How can an antibody grip a surface where flexible, positively charged side chains sit beside an oily patch of phenylalanine, proline and valine? That is the problem posed by this site on the molybdopterin synthase sulfur carrier subunit from the FCB group of bacteria.

Target: MTVSVKLFATLRKYLPDDAINKTASIILDDPATTDDIVESMGIPDGHVHLILINGKHAESGSKIHDGEVISIFPPVAGGRN

Starting antibody Fv: VH: QVQLQESGPGLVKPSETLSLTCTVSGFSISSDDWHWVRQAPGKGLEWLGVIQGGIYPQYNTPFTSRLTISVDTSKNQFSLKLSSVTAADTAVYYCARDYDDVFDHWGQGTLVTVSS VL: EIVLTQSPDFQSVTPKEKVTITCRASQSIGNKLHWYQQKPDQSPKLLIKHISTLHSGIPSRFSGSGSGTDFTLTINSLEAEDAATYYCQQSNSDTWTFGQGTKLEIK

Backbone model:
């Protein structure tokens, strides 16, 4: 499957060099979850606060499907460096 | 086609709250990052802040205590509130779309004058 | 805060001349340097993104170069319509900044 993953704030440093508009295209084997995205991109434990699937809140470990848009936010309040 | 339009009062009294709204058409405000930039008369551009993905705000350091950027997804609008204004806050206020770290679309700007 | 310093602040130029505007960052900003044009009573307009990539619809007489802390906007054959104020902008940090601007006028 292929999903679009958009990263926010301090998580943007985990984007691959070919990302466009802060969004990476991630290829995963079926079945996959949000945890597989976090692992694939090398995002450390504790750096994820909020995950959206197609704009809707999702719990960690939520199942994902081909063509979905995943947004991942860090716990950093106020957009600090 | 993306279009941005600022709206709000052109005159605000000192110590009150400056409140502006940007209406976005052509794209959902949840899909990109949306900024406020201002320009005092005869001066350069000053970045105020951003709302990322309709959820995650960041503010320029001088404004962290006075500035709020918020979103109304049902109206496809984002807004600026700047509290405790002084004459130094007189400026043209622009809303802008951030695509790939650049401002590729700007509103036309609206002048806000802070005066008694 | 990353400070961007443009040079010159003002330049009076003759049509068809080559014009060079510089932008210096107070620390390295990678390729996160962009250029905007602003004509009187108008909104800014994106010219160049990521040092050297022309935005769609921008004439090829505009070009950008540089790296690290030193960046340049070049207009290879100035036209009368290019009279404007030009700003560099960085997006390398969480707080974005603009240069102070460079005003070009036609002689």
């Amino acid at each position: 499957m292929t999903v679009s993953v958009k990263l926010f704030a301090t998580l943007r440093k985990y984007l691959p060099d070919d990302a466009i508009n802060k969004t990476a295209s991630i290829i995963l084997d079926d079945p996959a979850t949000t945890d597989d995205i976090v692992e694939s991109m090398g995002i450390p434990d504790g750096h994820v606060h909020l995950i959206l699937i197609n704009g809707k809140h999702a719990e960690s470990g939520s199942k994902i499907h081909d063509g979905e848009v995943i947004s991942i936010f860090p716990p950093v309040a106020g957009g600090r460096n | 086609q993306v279009q941005l339009q600022e709206s709000g009062p052109g005159l605000v009294k000192p110590s009150e709250t400056l409140s502006l709204t940007c209406t976005v058409s052509g794209f959902s405000i949840s899909s990109d990052d949306w900024h406020w930039v201002r320009q005092a008369p005869g001066k350069g551009l000053e970045w105020l802040g951003v709302i990322q993905g309709g959820i995650y705000p960041q503010y320029n350091t001088p404004f962290t205590s006075r500035l709020t950027i918020s979103v109304d997804t049902s109206k496809n609008q984002f807004s600026l509130k700047l509290s405790s204004v002084t004459a130094a806050d007189t400026a043209v206020y622009y809303c802008a779309r951030d695509y790939d770290d650049v401002f590729d679309h700007w509103g036309q700007g609206t002048l806000v004058t802070v005066s008694s | 805060e990353i400070v961007l310093t443009q040079s010159p602040d003002f330049q009076s130029v003759t049509p068809k001349e080559k014009v060079t505007i510089t932008c210096r960052a107070s620390q390295s900003i990678g390729n996160k340097l962009h250029w905007y044009q602003q004509k009187p009573d108008q909104s800014p307009k994106l010219l160049i993104k990521h040092i050297s990539t022309l935005h769609s619809g921008i004439p090829s007489r505009f070009s950008g170069s540089g790296s690290g802390t030193d960046f340049t906007l070049t207009i290879n054959s100035l036209e009368a319509e290019d009279a404007a104020t030009y700003y560099c902008q960085q997006s390398n940090s969480d707080t974005w900044t603009f240069g102070q601007g460079t005003k070009l006028e036609i002689k």

All structures and shifts in binding here are computed, and none is confirmed by experiment. Numbering is sequential along each chain; antibody residues are marked VH or VL, and unmarked residues are the target's. Each design builds on the current lead, initially the starting antibody.

## Design 1

Q: VH Asp33 forms salt bridges with Arg12 and Lys22, while VH Tyr56 lies against Ala9, Phe73, Pro74 and Val76. Would VH D33R and Y56I likely compromise the antibody's hold?

A: Yes, the predicted hold is far weaker. No reliable binding arrangement emerges, though arginine plausibly repels the two positive residues.

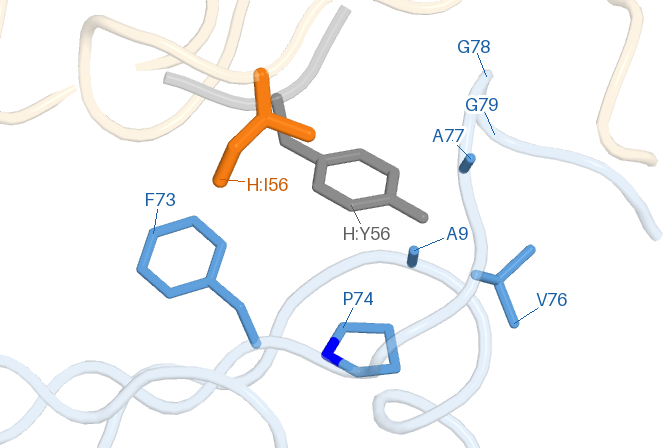
VH Y56I overlaid on the lead's pose near Phe73 and Val76, with the old side chain gray, the new orange and target residues blue. Throughout, dashed lines are the polar contacts of just the one model drawn; the discussion ignores those that don't recur across predictions.

## Design 2

Q: VH Tyr56 covers the oily patch and hydrogen-bonds to the Val76 backbone; VL Asp94 has no steady partner. What is the call on VH Y56W with VL D94Y: keep, cut or indifferent?

A: Indifferent; predicted binding is flat, so the lead stays. Tryptophan meets Ala9 and Pro74 through Val76, perhaps offsetting the lost hydrogen bond, while VL Tyr94 only grazes Arg12.

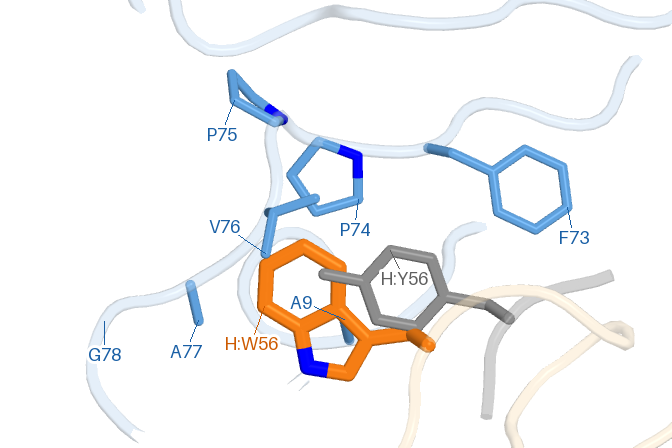
VH Y56W beside Ala9, Pro74, Pro75 and Val76.

## Design 3

Q: VH Tyr56 rests on the oily patch and VH Tyr99 on Asn21. Would one anticipate weaker predicted binding with VH Y56T and Y99W?

A: No, comparable binding is expected, and the lead stays. Threonine gives up most of the packing, but VH Trp99 adds Ile20 and VH Asp32 pairs with Lys6, which may compensate.

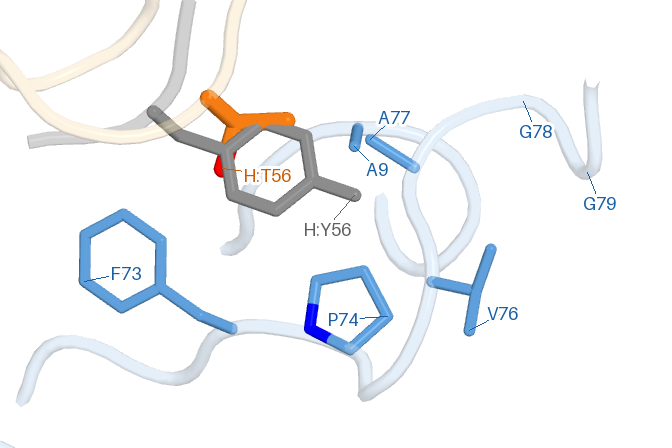
VH Y56T beside Ala9 and Phe73.

## Design 4

Q: In CDR-H3, VH Asp100 hydrogen-bonds with Asn21 and VH Asp101 pairs with Lys22; in CDR-H2, VH Gln58 lacks a steady contact. Up, down or flat: binding after VH Q58T, D100L and D101E?

A: Far down, by prediction. The complex is too uncertain to interpret, although leucine cannot reproduce aspartate's side-chain hydrogen bond.

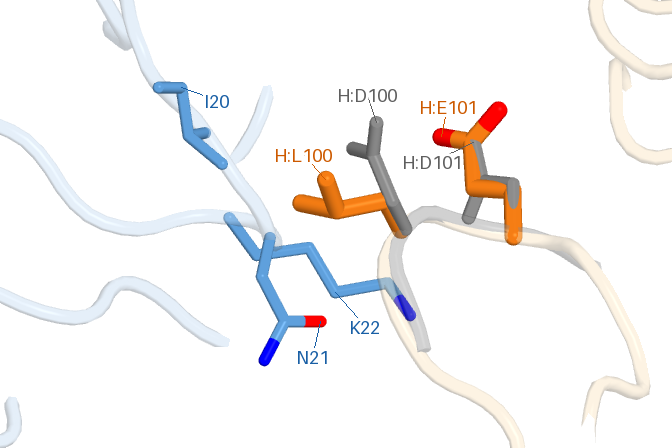
VH D100L and D101E overlaid on the lead's pose near Asn21 and Lys22.

## Design 5

Q: VH Asp32 hydrogen-bonds to Asn21, and VH Gln52 to Ala9 and Arg12. VH Ile55 meets Leu50 and Phe73, while VH Gln58 is unengaged. Do VH D32H, Q52I, I55F and Q58T compromise recognition?

A: Yes, predicted recognition suffers severely. Lost hydrogen bonds may contribute, but there is no dependable structure to show it.

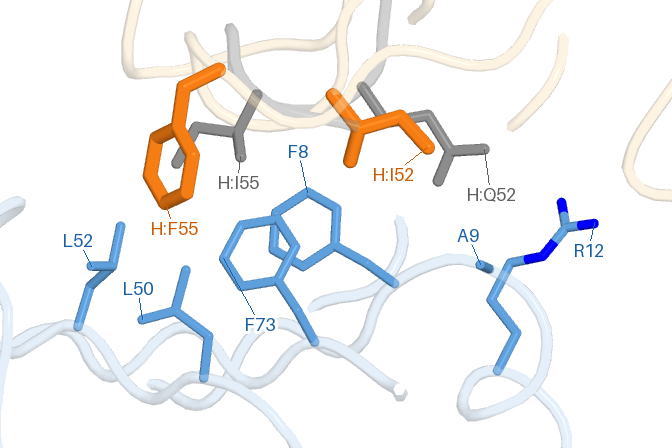
VH Q52I and I55F near Phe8, Arg12 and Phe73.

## Design 6

Q: VH Gln52 touches Phe8, Ala9 and Arg12, VH Asp101 pairs with Lys22, and VL Asp94 and VL Trp96 lack steady contacts. Does binding survive VH Q52E and D101L with VL D94V and W96Y intact?

A: Yes, and it is predicted to improve greatly, making this the current lead. VH Glu52 now pairs with Lys22, while VH Asp98 loses that salt bridge. VH Leu101 lies along Arg12 and Lys22, VL Val94 covers Ala9 and Thr10, and VL Tyr96 brushes Arg12. The backbones of VL Ser91 and VL Asn92 also hydrogen-bond to Arg12. Relocated charge and added packing probably work together.

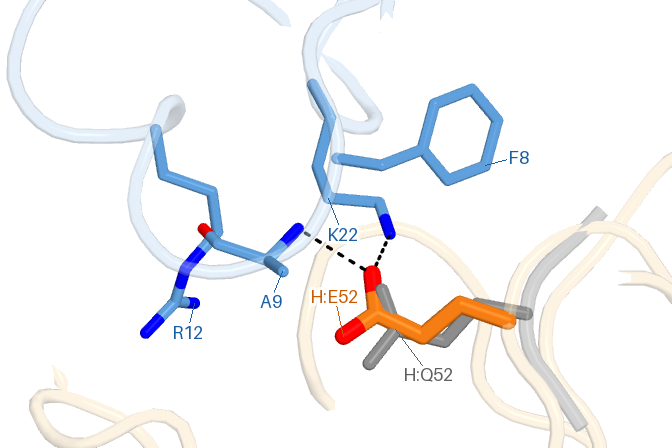
VH Q52E among Phe8, Ala9, Arg12 and Lys22.

## Design 7

Q: VH Asp33 pairs with Lys22, VH Tyr99 and VH Asp100 contact Asn21, and VH Leu101 meets Arg12 and Lys22. Would VH D33W, Y99D, D100Q and L101E likely compromise the hold?

A: Yes, the hold is expected to loosen sharply. The antibody's placement is uncertain, but bulky tryptophan replacing a charge partner is one suspect.

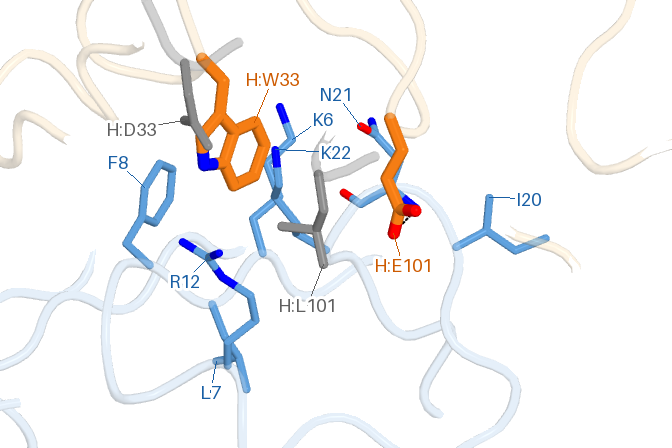
VH D33W and L101E near Phe8, Arg12 and Lys22.

## Design 8

Q: VH Asp33 offers Lys22 a charge, and VH Leu101 offers it a nonpolar surface. Keep, cut or indifferent on VH D33P with L101V?

A: Cut; computed binding worsens greatly, with no trustworthy complex. Proline removes the charge and constrains the backbone, while valine has less reach; either could matter.

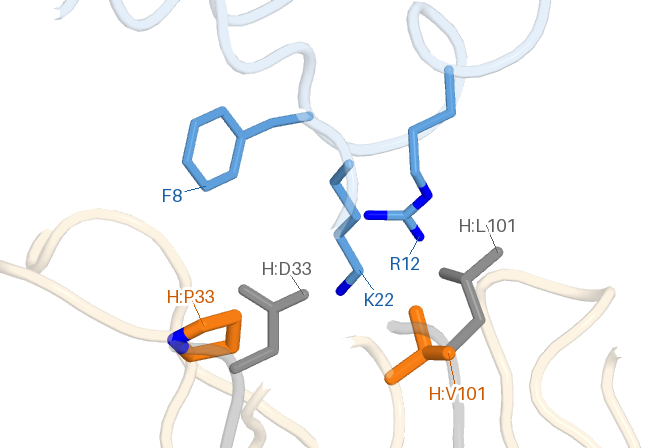
VH L101V and D33P near Phe8, Arg12 and Lys22.

## Design 9

Q: VH Glu52 bonds to Ala9 and Lys22, VH Leu101 and VL Asn92 contact Arg12, and VL Val94 covers Ala9 and Thr10. Would one anticipate weaker modelled binding from VH E52M and L101D with VL N92L and V94D?

A: Yes, binding is predicted to be much weaker. Methionine retains only a Phe8 contact, VL Leu92 keeps its backbone bond, and VL Asp94 hydrogen-bonds to Thr10. VH Asp98 and VH Asp101 regain salt bridges, suggesting that where the acids sit matters more than their number.

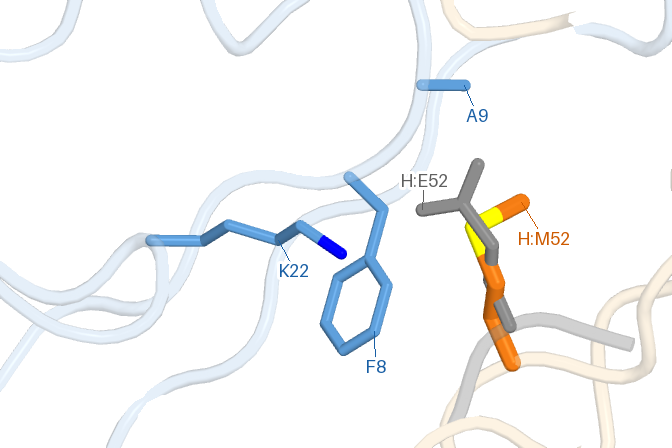
VH E52M beside Phe8, Ala9 and Lys22.

## Design 10

Q: VH Asp33, in CDR-H1, pairs with Lys22, and the VL Asn92 backbone, in CDR-L3, bonds to Arg12. Up, down or flat: binding after VH D33E and VL N92D?

A: Up, in the prediction, and this becomes the current lead. Glutamate bridges both Lys6 and Lys22, probably through its extra length. VL Asp92 keeps the backbone bond, and its charge may also help.

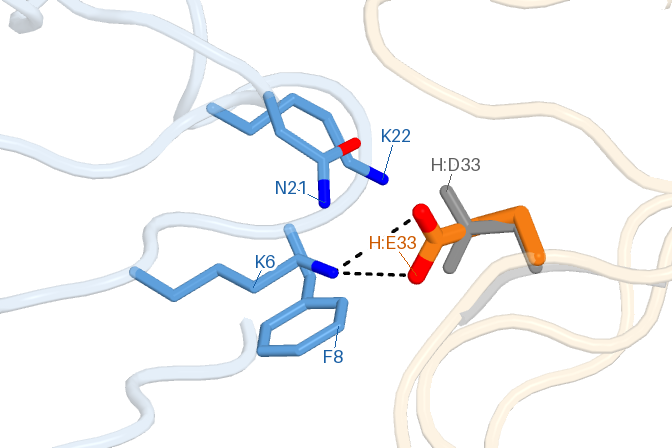
VH D33E near Lys6, Phe8 and Lys22.

## Design 11

Q: VH Tyr56 spans the oily patch and bonds to the Pro75 backbone; VL Val94 meets Ala9 and Thr10. Do VH Y56N and VL V94T compromise recognition?

A: Yes, modelled recognition weakens. Threonine preserves valine's contacts, but asparagine touches only Phe73, and VH Ser31 releases Lys6. Lost packing may go uncompensated here, unlike in Design 3.

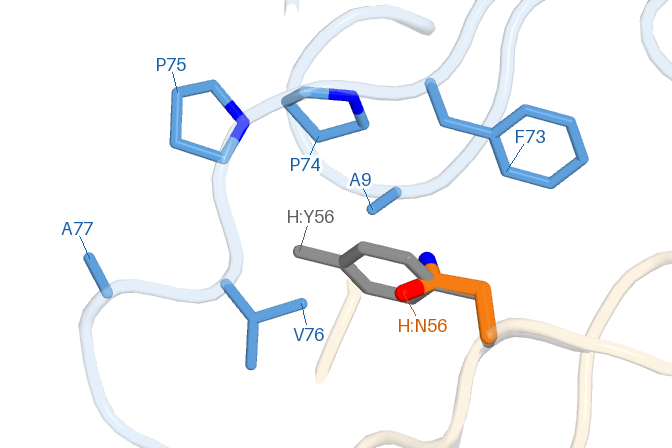
VH Y56N beside Phe73, Pro75 and Val76.

## Design 12

Q: At the target's tail, VH Pro57 skims Asn81 and VH Tyr59 leans on Arg80; elsewhere, the VL Ser93 backbone bonds to Arg12. Does binding survive VH P57A and Y59T with VL S93Q intact?

A: No, it is predicted to weaken greatly. VH Ala57 gains a backbone bond to Asn81, but both arginine contacts fade. Losing proline may also loosen CDR-H2.

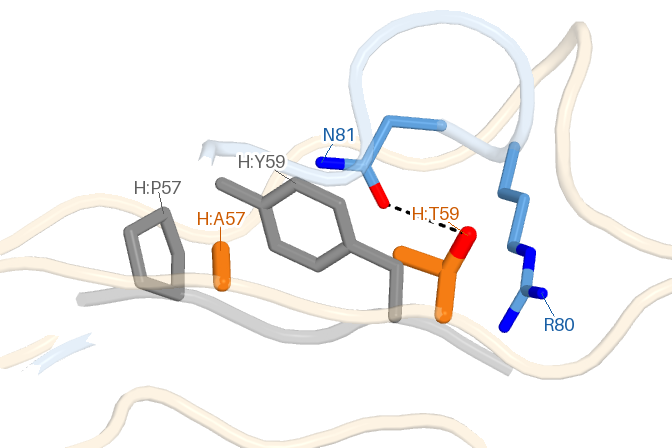
VH Y59T and P57A beside Arg80 and Asn81.

## Design 13

Q: The VH Ser31 backbone bonds to Lys6, VH Asp98 grazes Asn21, and VH Tyr99 rests against it. Would VH S31G, D98E and Y99W likely compromise the hold?

A: Unlikely; the predicted hold tightens, and this becomes the current lead. Glycine and tryptophan preserve the old contacts, while VH Glu98 reaches Lys22 and VH Asp32 switches from Asn21 to Lys6. These salt bridges may outweigh the Arg12 contacts lost by VH Leu101 and VL Asp92.

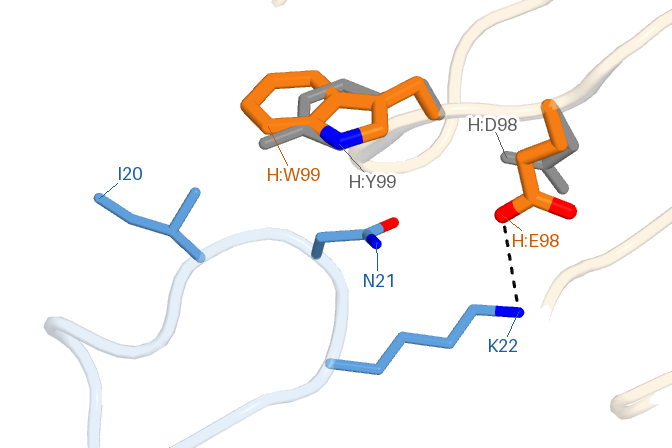
VH Y99W and D98E near Ile20, Asn21 and Lys22.

## Design 14

Q: VH Gly53 brushes Phe8 and Phe73, VH Tyr56 covers the oily patch, VH Asp100 holds Asn21, and VL Val94 meets Ala9 and Thr10. Keep, cut or indifferent on VH G53V, Y56L and D100Y with VL V94Y?

A: Cut; expected binding is far worse. Three side chains grow, so crowding is plausible, but the modelled complex is unreliable.

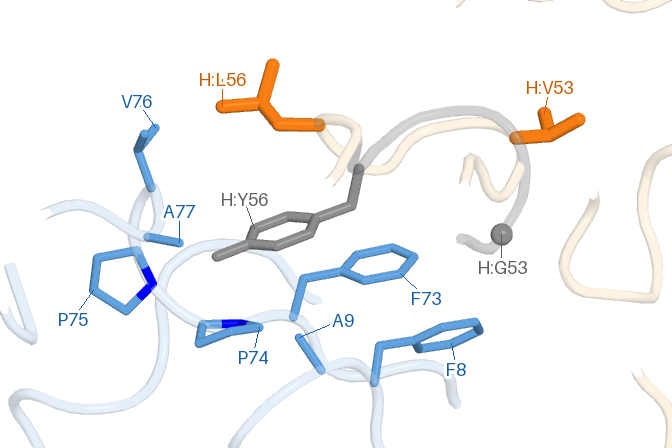
VH Y56L and G53V overlaid on the lead's pose near Phe8 and Phe73.

## Design 15

Q: VH Tyr56 and VL Val94 both touch Ala9, and the VL Ser91 backbone bonds to Arg12. Would one anticipate weaker computed binding from VH Y56W with VL S91K and V94I?

A: Yes, binding is predicted to be far weaker, with no clear geometry for the complex. Design 2 tolerates this tryptophan, so lysine near the positive Arg12 is a likelier suspect.

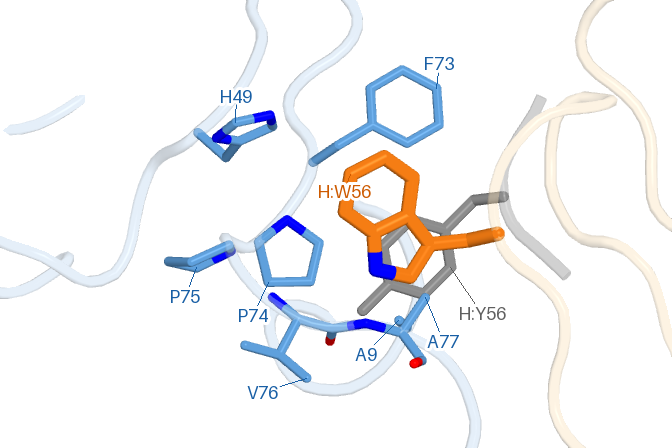
VH Y56W near Ala9, His49 and Phe73.

## Design 16

Q: VH Glu33 pairs with Lys6 and Lys22, VH Glu98 shares Lys22, and VH Tyr56 covers the oily patch. Up, down or flat: binding after VH E33Q, Y56L and E98Q?

A: Steeply down, as computed. Contacts cannot be assigned, but neutral glutamines cannot form salt bridges, and losing the ring may add to the cost.

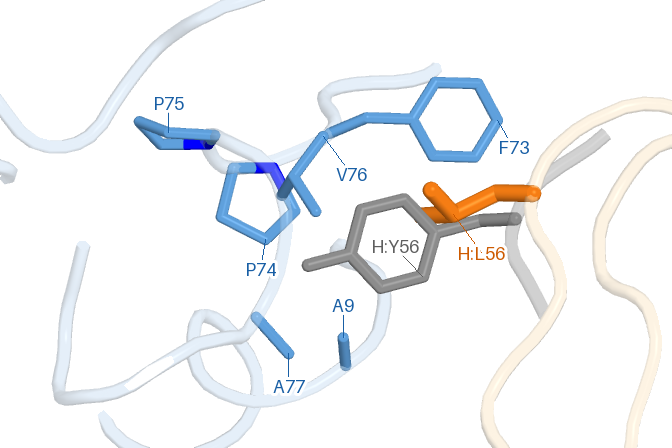
VH Y56L overlaid on the lead's pose near Phe73 and Val76.

## What this target wants

The best design by prediction is Design 13, far ahead of the start. It carries VH S31G, D33E, Q52E, D98E, Y99W and D101L, with VL N92D, D94V and W96Y.

Final sequence: VH: QVQLQESGPGLVKPSETLSLTCTVSGFSISGDEWHWVRQAPGKGLEWLGVIEGGIYPQYNTPFTSRLTISVDTSKNQFSLKLSSVTAADTAVYYCAREWDLVFDHWGQGTLVTVSS VL: EIVLTQSPDFQSVTPKEKVTITCRASQSIGNKLHWYQQKPDQSPKLLIKHISTLHSGIPSRFSGSGSGTDFTLTINSLEAEDAATYYCQQSDSVTYTFGQGTKLEIK

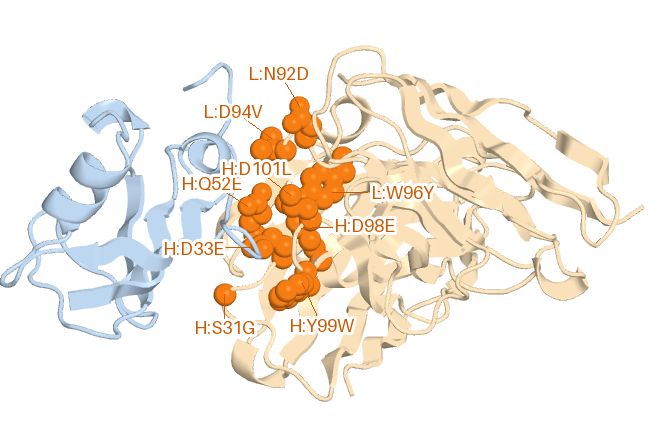
The final complex, with the target pale blue, the antibody pale orange and side chains that differ from the start as orange spheres.

The predictions favor glutamates at VH 33, 52 and 98 around Lys22, with acids at VH 32 and 33 serving Lys6. They also favor nonpolar packing nearby, from VH Leu101 on Lys22 and VL Val94 on Ala9 and Thr10. VH Ile55 and an aromatic ring at VH 56 suit the oily patch, though the ring is not always essential. VH Trp99 and VH Asp100 hold the Asn21 loop, while the VL Ser91 backbone engages Arg12.

The predictions argue against removing the acids at VH 33 or 52, adding positive charge near Arg12, replacing VH Asp100, or disturbing VH Pro57 and VH Tyr59. Because every design combines changes, each single-position preference remains an inference.